The target is a stress-response A/B barrel domain-containing protein from leotiomyceta.

Target sequence: MPLYHVVLFKLKPSVTAEQSAELTKKAYAMVTKIPGLSKISVGPPLPATVHRSKEFNLGIVAILEKPEDLAGYATHPAHMEVQDYRQDLCEDTLVYDLVFDS

Starting minibinder sequence: SRRAEIKRRMLEIVDRMEERLKAARRAAVLKMQALGEAAGLSPEETAFRLRGVDDYFERQFRPIKRLRRAAENFR

Backbone model:
Amino acid sequence: MPLYHVVLFKLKPSVTAEQSAELTKKAYAMVTKIPGLSKISVGPPLPATVHRSKEFNLGIVAILEKPEDLAGYATHPAHMEVQDYRQDLCEDTLVYDLVFDS
Amino acid sequence: SRRAEIKRRMLEIVDRMEERLKAARRAAVLKMQALGEAAGLSPEETAFRLRGVDDYFERQFRPIKRLRRAAENFR
Repeated sequence: MPLYHVVLFKLKPSVTAEQSAELTKKAYAMVTKIPGLSKISVGPPLPATVHRSKEFNLGIVAILEKPEDLAGYATHPAHMEVQDYRQDLCEDTLVYDLVFDS
Repeated sequence: SRRAEIKRRMLEIVDRMEERLKAARRAAVLKMQALGEAAGLSPEETAFRLRGVDDYFERQFRPIKRLRRAAENFR
């Protein structure tokens, strides 16, 4: 049963397009490095409904093959690099680990 | 100017504080993983405890964020 690790960021107004692109690049790079991480999608809110996003302005969906992979994901150096890079860019973060019933 | 110099020095201090806290977070995450392995915790139990480490450090970063904002607004 896959786990959808959903992370929403409220990026500071001072964050540049270059910084956002670098964060995105680091996030995608995790897929080739972290066992059990099958896909990452990174992107901004849909313009048509952005008013509903509560000012969160960048989202990540990481698909892990199973919930047991989350610990290895959290401790992986590639993930810690992303975590360190984004720390000063974000005013707030929301994490939602979405589970499925079979 | 002198005000610009003070602002730069304040931001340098905040940068050092942030880097030390990031390093402490990395060390705490690895220590928690090692303790979980030694105690025979399931991956799920380990993930729960790792979330706790992240939550703790998010709280510790808040004063640093406030200090950075103050330094950026220094006139």

All structures and binding effects described here are computed predictions, and measurements could tell a different story.

## Variant 1: positions 25 and 65

Mutating the binder's arginine 25 to lysine in helix 1 and lysine 65 to leucine in helix 2 is predicted to destabilize the complex severely. Arg25 originally lies against the target's Gln83, forms a salt bridge with Asp84 and hydrogen-bonds to Gln87, despite the like charge of nearby Arg86. Lys65 bonds to the target backbone at Cys90. The variant cannot be placed reliably on the target, so its contacts are unknown, and neither mutation can be blamed alone. The starting sequence remains the working design.

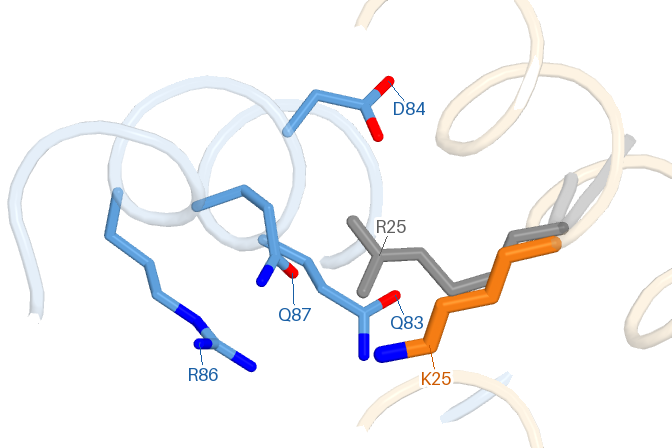
Arginine 25 to lysine, overlaid on the earlier pose, with the old side chain gray, the new one orange and target residues Gln83, Asp84, Arg86 and Gln87 blue. The close-ups each come from a single predicted structure, whose polar contacts are dashed; a bond that most other predictions lack is treated as absent in the text.

## Variant 2: position 29

Changing valine 29 to leucine in helix 1 has a strongly positive predicted effect. Valine touches the target's Thr75 and Met80, whereas leucine rests on Met80 alone. The gain may therefore reflect a better fit, with the longer side chain meeting the methionine more snugly, or leucine's greater preference for a helix. Leu29 enters the working design.

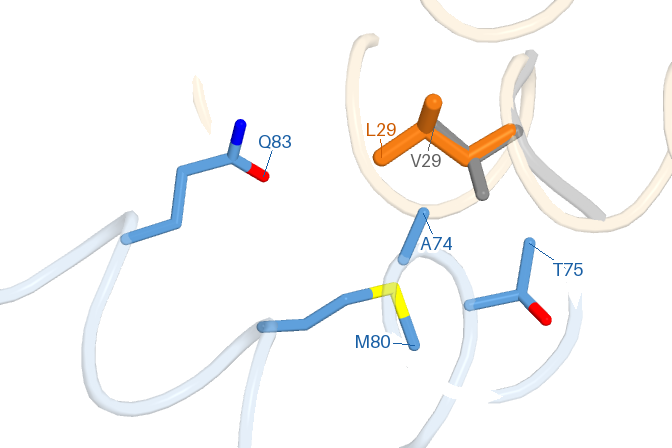
Valine 29 to leucine, beside the target's Ala74, Thr75, Met80 and Gln83.

## Variant 3: position 18

The mutation of glutamate 18 to serine, also in helix 1, is predicted to stabilize the complex. Glutamate holds its negative charge against the target's Asp88, while serine offers that carboxylate a hydrogen bond, plausibly turning repulsion into attraction. Elsewhere, the binder's Lys65 gains a hydrogen bond to the target backbone at Glu91, and its Arg25 loses one at Gln83. Ser18 is carried forward.

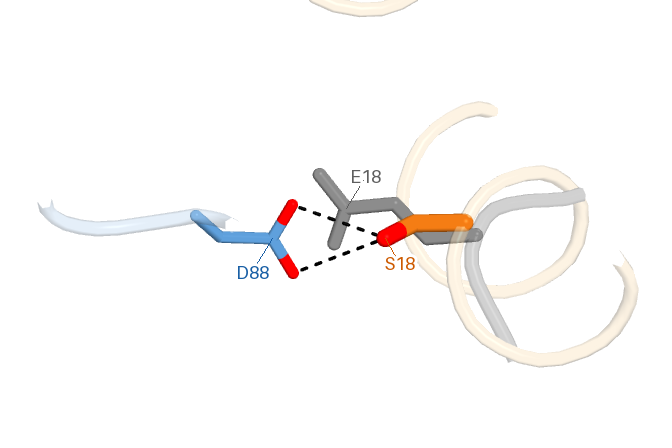
Glutamate 18 to serine, next to the target's Asp88.

## Variant 4: positions 29 and 72

Combining leucine 29 to lysine with glutamate 72 to serine leaves predicted stability about the same. Lys29 still lies against the target's Met80 and adds hydrogen bonds to Gln83 and the Ala74 backbone, which may only repay the cost of partly burying a charge. Near the end of helix 2, Ser72 gives up a marginal contact with the target's Lys12. Neither mutation is kept.

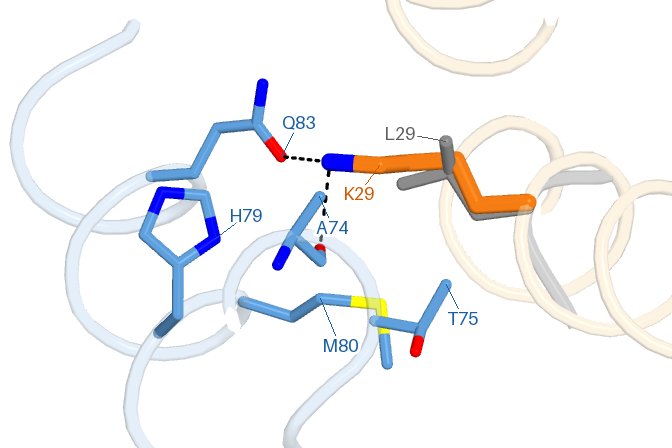
Leucine 29 to lysine, among target residues Ala74, Thr75, His79, Met80 and Gln83.

## Variant 5: position 33

The predicted effect of glutamine 33 to arginine, in helix 1, is neutral. Both side chains lean on the target's Thr75 and hydrogen-bond to it, so the added charge seems to bring nothing that this uncharged partner needs. The binder's Ala47 also loses contact with the target's Ala71. The working design retains Gln33.

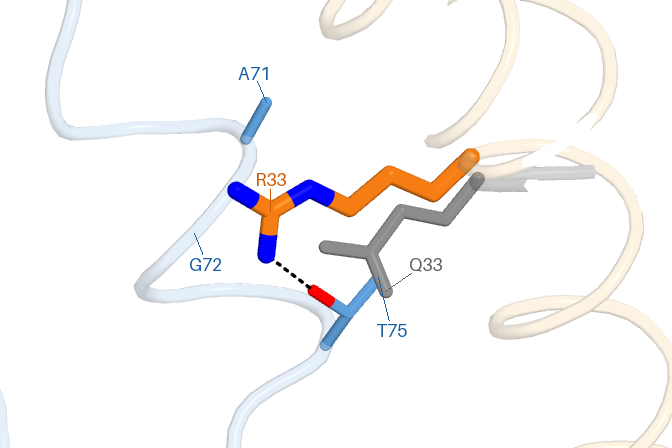
Glutamine 33 to arginine, with the target's Ala71, Gly72 and Thr75.

## Variant 6: position 50

In helix 2, mutating leucine 50 to tyrosine is predicted to destabilize the complex greatly. Leucine sits against Ala71 and Thr75 on a helical stretch of the target, but no dependable binding arrangement emerges with tyrosine. One likely explanation is that this close approach leaves too little room for a rigid ring with a polar tip. Leu50 stays.

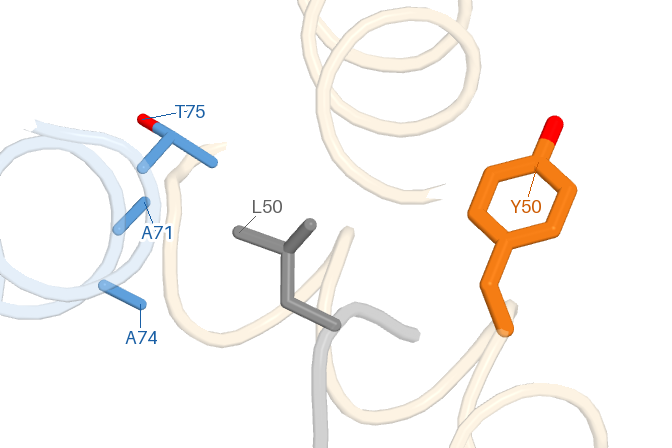
Leucine 50 to tyrosine, superimposed on the earlier pose beside the target's Ala71, Ala74 and Thr75.

## Variant 7: positions 43 and 61

Two helix 2 mutations, proline 43 to tyrosine and phenylalanine 61 to serine, together have a strongly negative predicted effect. Tyr43 keeps proline's contact with the target's Glu68 and adds Pro67, while Ser61 meets the target's Gln87 with far less surface than phenylalanine offers. The binder's Arg25 loses its salt bridge to Asp84 and its hydrogen bond to Gln87, which now bonds to the binder's Ser18 and Lys65. This rearrangement could account for the loss, although the two mutations cannot be separated. Both are dropped.

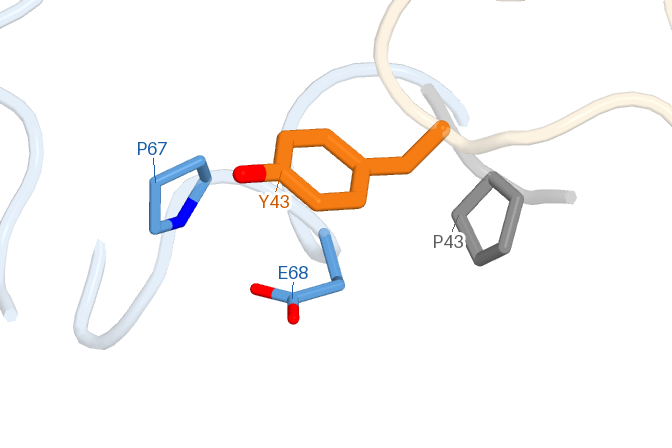
Proline 43 to tyrosine, near the target's Pro67 and Glu68.

## Variant 8: positions 29 and 50

Pairing leucine 29 to phenylalanine with leucine 50 to valine is predicted to destabilize the complex. Phe29 reaches the target's Thr75 as well as Met80, but the shorter Val50 keeps Thr75 and loses Ala71. The binder's Ala47 also parts from the target's Leu70 and Ala71, and its Glu58 loses a salt bridge to Arg86. Helix 2 appears less well seated, which either mutation could cause, and both leucines are retained.

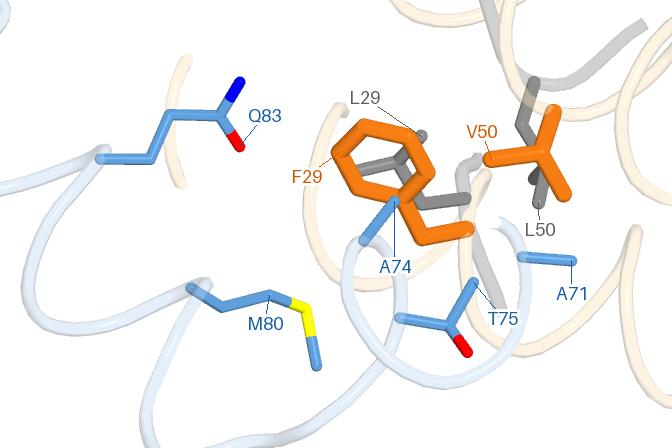
Leucine 29 to phenylalanine and leucine 50 to valine, with target residues Ala71, Ala74, Thr75, Met80 and Gln83.

## Variant 9: positions 18 and 47

Serine 18 to alanine, made together with alanine 47 to methionine, has no appreciable predicted effect. Ala18 cannot form serine's hydrogen bond and only grazes the target's Asp88. In helix 2, Met47 extends alanine's packing on the target's Leu70 and Ala71 to Ala74. Meanwhile, the binder's Thr46 and Lys65 lose their respective contacts with the target's Ala71 and Glu91. Gains and losses may cancel, and the pair is not adopted.

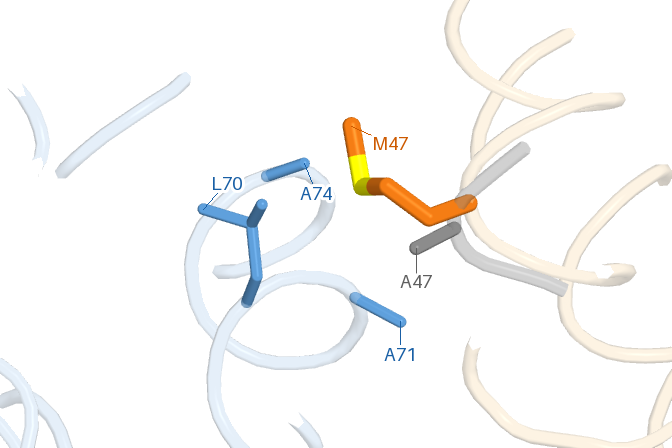
Alanine 47 to methionine, alongside the target's Leu70, Ala71 and Ala74.

## Variant 10: position 51

Mutating arginine 51 to glycine in helix 2 is predicted neither to stabilize nor to destabilize the complex. Arginine forms a salt bridge with the target's Asp97, whereas glycine makes no lasting contact, and the binder's Ala47 slips off the target's Ala71. The salt bridge thus seems to contribute little, as is common for ion pairs exposed to water. The working design is unchanged.

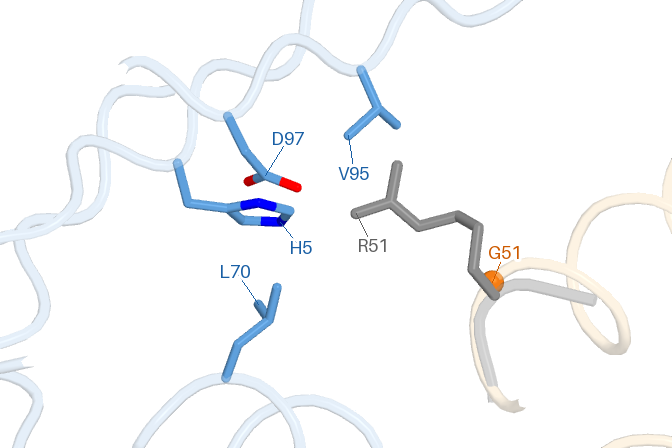
Arginine 51 to glycine, with the target's His5, Leu70, Val95 and Asp97.

## Variant 11: position 72

Shortening glutamate 72 to aspartate makes essentially no difference to predicted stability. Glutamate only brushes Lys12 in a target loop, and aspartate has no persistent partner. This position appears peripheral to the interface, and Glu72 is left in place.

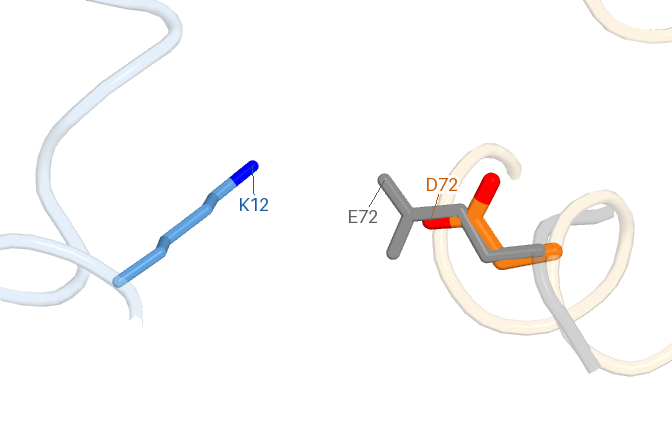
Glutamate 72 to aspartate, shown with the target's Lys12.

## Variant 12: position 29

For leucine 29 to tryptophan, the predicted effect is large and negative. The indole keeps leucine's contact with the target's Met80 and spreads onto Gln83. That glutamine loses its packing against the binder's Arg25 and its hydrogen bond with the binder's Asp54, although its backbone gains a bond to Arg25. The bulky ring probably crowds a residue that both binder helices engage, and the mutation is discarded.

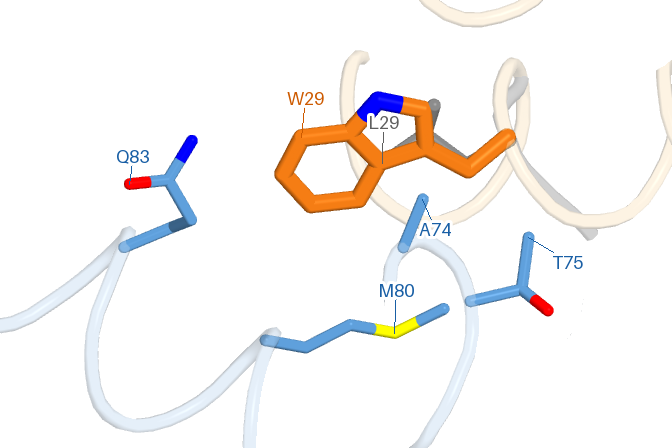
Leucine 29 to tryptophan, beside the target's Ala74, Thr75, Met80 and Gln83.

## Variant 13: position 22

Changing lysine 22 to histidine in helix 1 is predicted to destabilize the complex sharply. Lysine runs along the target's Asp84 and Gln87, hydrogen-bonds to the Asp84 backbone and forms a salt bridge with Asp88. Histidine, shorter and mostly uncharged, preserves only the packing, which suggests that lysine's charged tip matters. The bond from the binder's Lys65 to the target's Glu91 also disappears. Lys22 is kept.

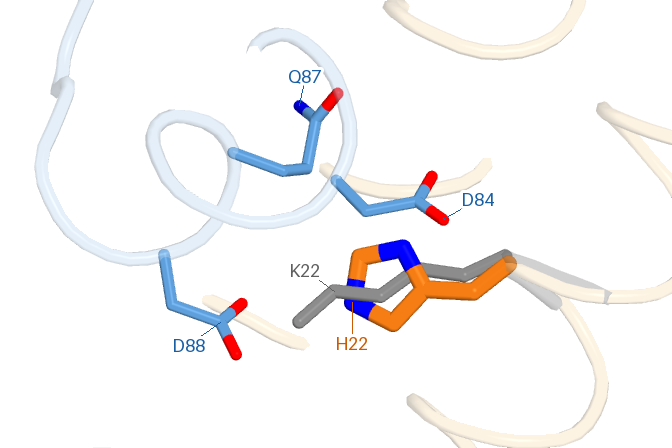
Lysine 22 to histidine, facing the target's Asp84, Gln87 and Asp88.

## Variant 14: position 22

With lysine 22 to leucine, the predicted effect is negative, though smaller than with histidine. Leucine likewise touches the target's Asp84 and Gln87 without lysine's polar bonds. In both variants, the binder's Glu19 no longer sits near the like-charged target Asp88, but any relief is evidently insufficient. Leucine's helix preference, or a regained bond from the binder's Arg25 to the target's Gln83 backbone, may soften the loss. Lysine again stays.

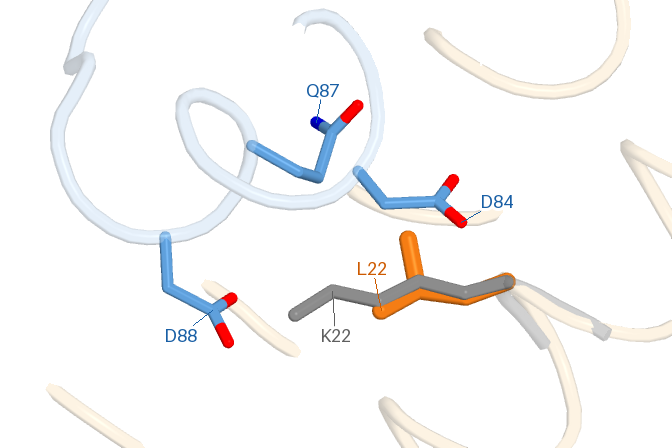
Lysine 22 to leucine, with target residues Asp84, Gln87 and Asp88.

## Variant 15: position 29

Leucine 29 to methionine has a neutral predicted effect. Packing shifts from the target's Met80 to its Ala74, suggesting that a flexible chain of similar size can find an equivalent fit on a neighboring surface. The working design keeps leucine.

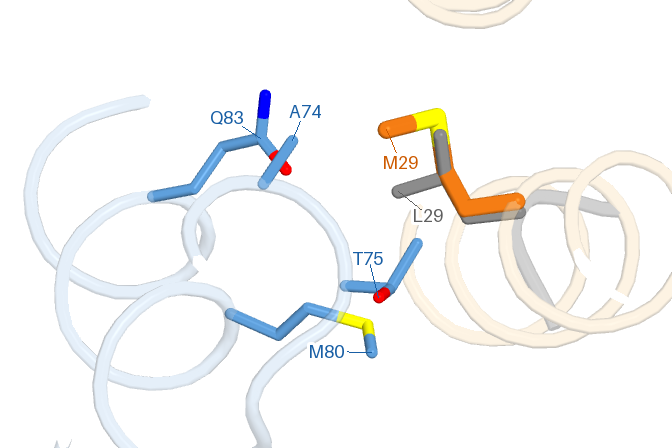
Leucine 29 to methionine, among the target's Ala74, Thr75, Met80 and Gln83.

## Variant 16: positions 44 and 51

Together, glutamate 44 to leucine and arginine 51 to serine, both in helix 2, are predicted to stabilize the complex. Glu44 has no consistent partner, whereas Leu44 lays a nonpolar side chain against the target's Pro67. Ser51 gives up the salt bridge to the target's Asp97 and forms nothing lasting in its place. Because glycine at 51 is neutral, the new packing is the likelier source of the gain, but Leu44 is not tested alone. Both mutations join the working design.

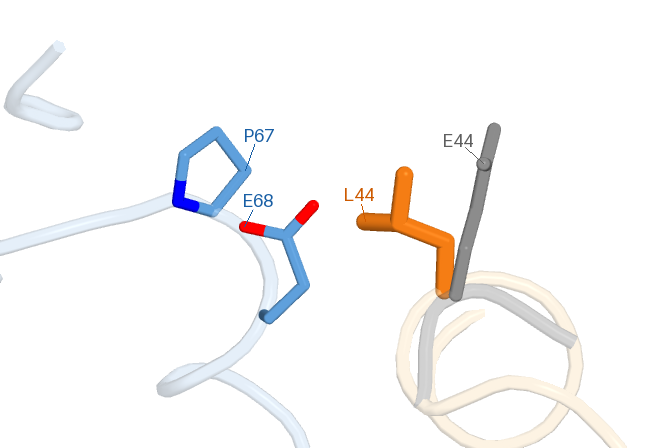
Glutamate 44 to leucine, next to the target's Pro67 and Glu68.

## Variant 17: position 30

Mutating leucine 30 to methionine in helix 1 leaves the complex about as stable as before in the prediction. Either residue rests against the target's Met80, and their similar size and nonpolar character seem to serve equally well. Leu30 is retained.

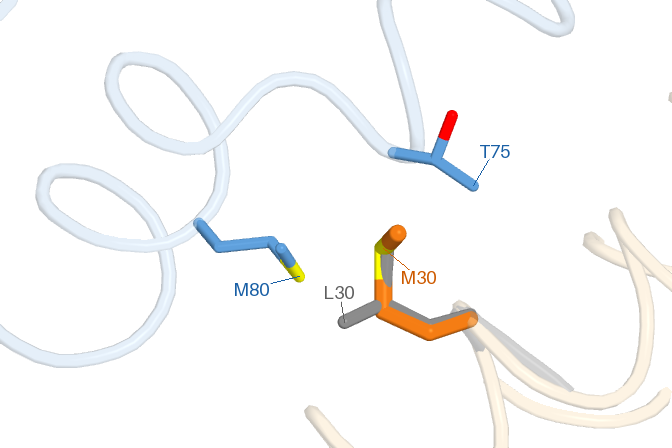
Leucine 30 to methionine, near the target's Thr75 and Met80.

## What the target favors

The best design overall is variant 16, which is predicted to form a far more stable complex than the starting binder. It carries glutamate 18 to serine, valine 29 to leucine, glutamate 44 to leucine and arginine 51 to serine.

Final sequence: SRRAEIKRRMLEIVDRMSERLKAARRAALLKMQALGEAAGLSPLETAFRLSGVDDYFERQFRPIKRLRRAAENFR

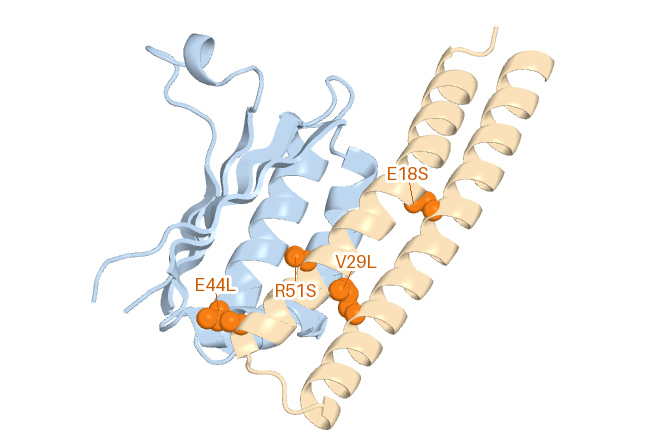
The final complex, with the target pale blue, the binder pale orange and the side chains that differ from the start as orange spheres.

Opposite the target's acidic Asp84 and Asp88, the predictions favor long, positively charged binder side chains. The evidence is clearest for Lys22, while Arg25, Arg26 and Arg68 supply further salt bridges, and a small uncharged residue suits position 18. The binder's Asp54, Glu58 and Phe61 complete this region by engaging the target's Gln83, Arg86 and Gln87, respectively.

Along the target surface from Pro67 to Met80, the predictions favor medium-sized, largely nonpolar side chains: leucine or methionine at binder positions 29 and 30, leucine at 50 and probably leucine at 44. Position 33 accepts glutamine or arginine as a hydrogen-bonding partner for the target's Thr75, and positions 51 and 72 appear permissive. The choices to avoid, on these predictions, are glutamate at 18, loss of the charge at 22, short valine or bulky tryptophan at 29, and tyrosine at 50. Changes that disturb Arg25 or Phe61 also warrant caution, although that evidence comes mainly from paired mutations.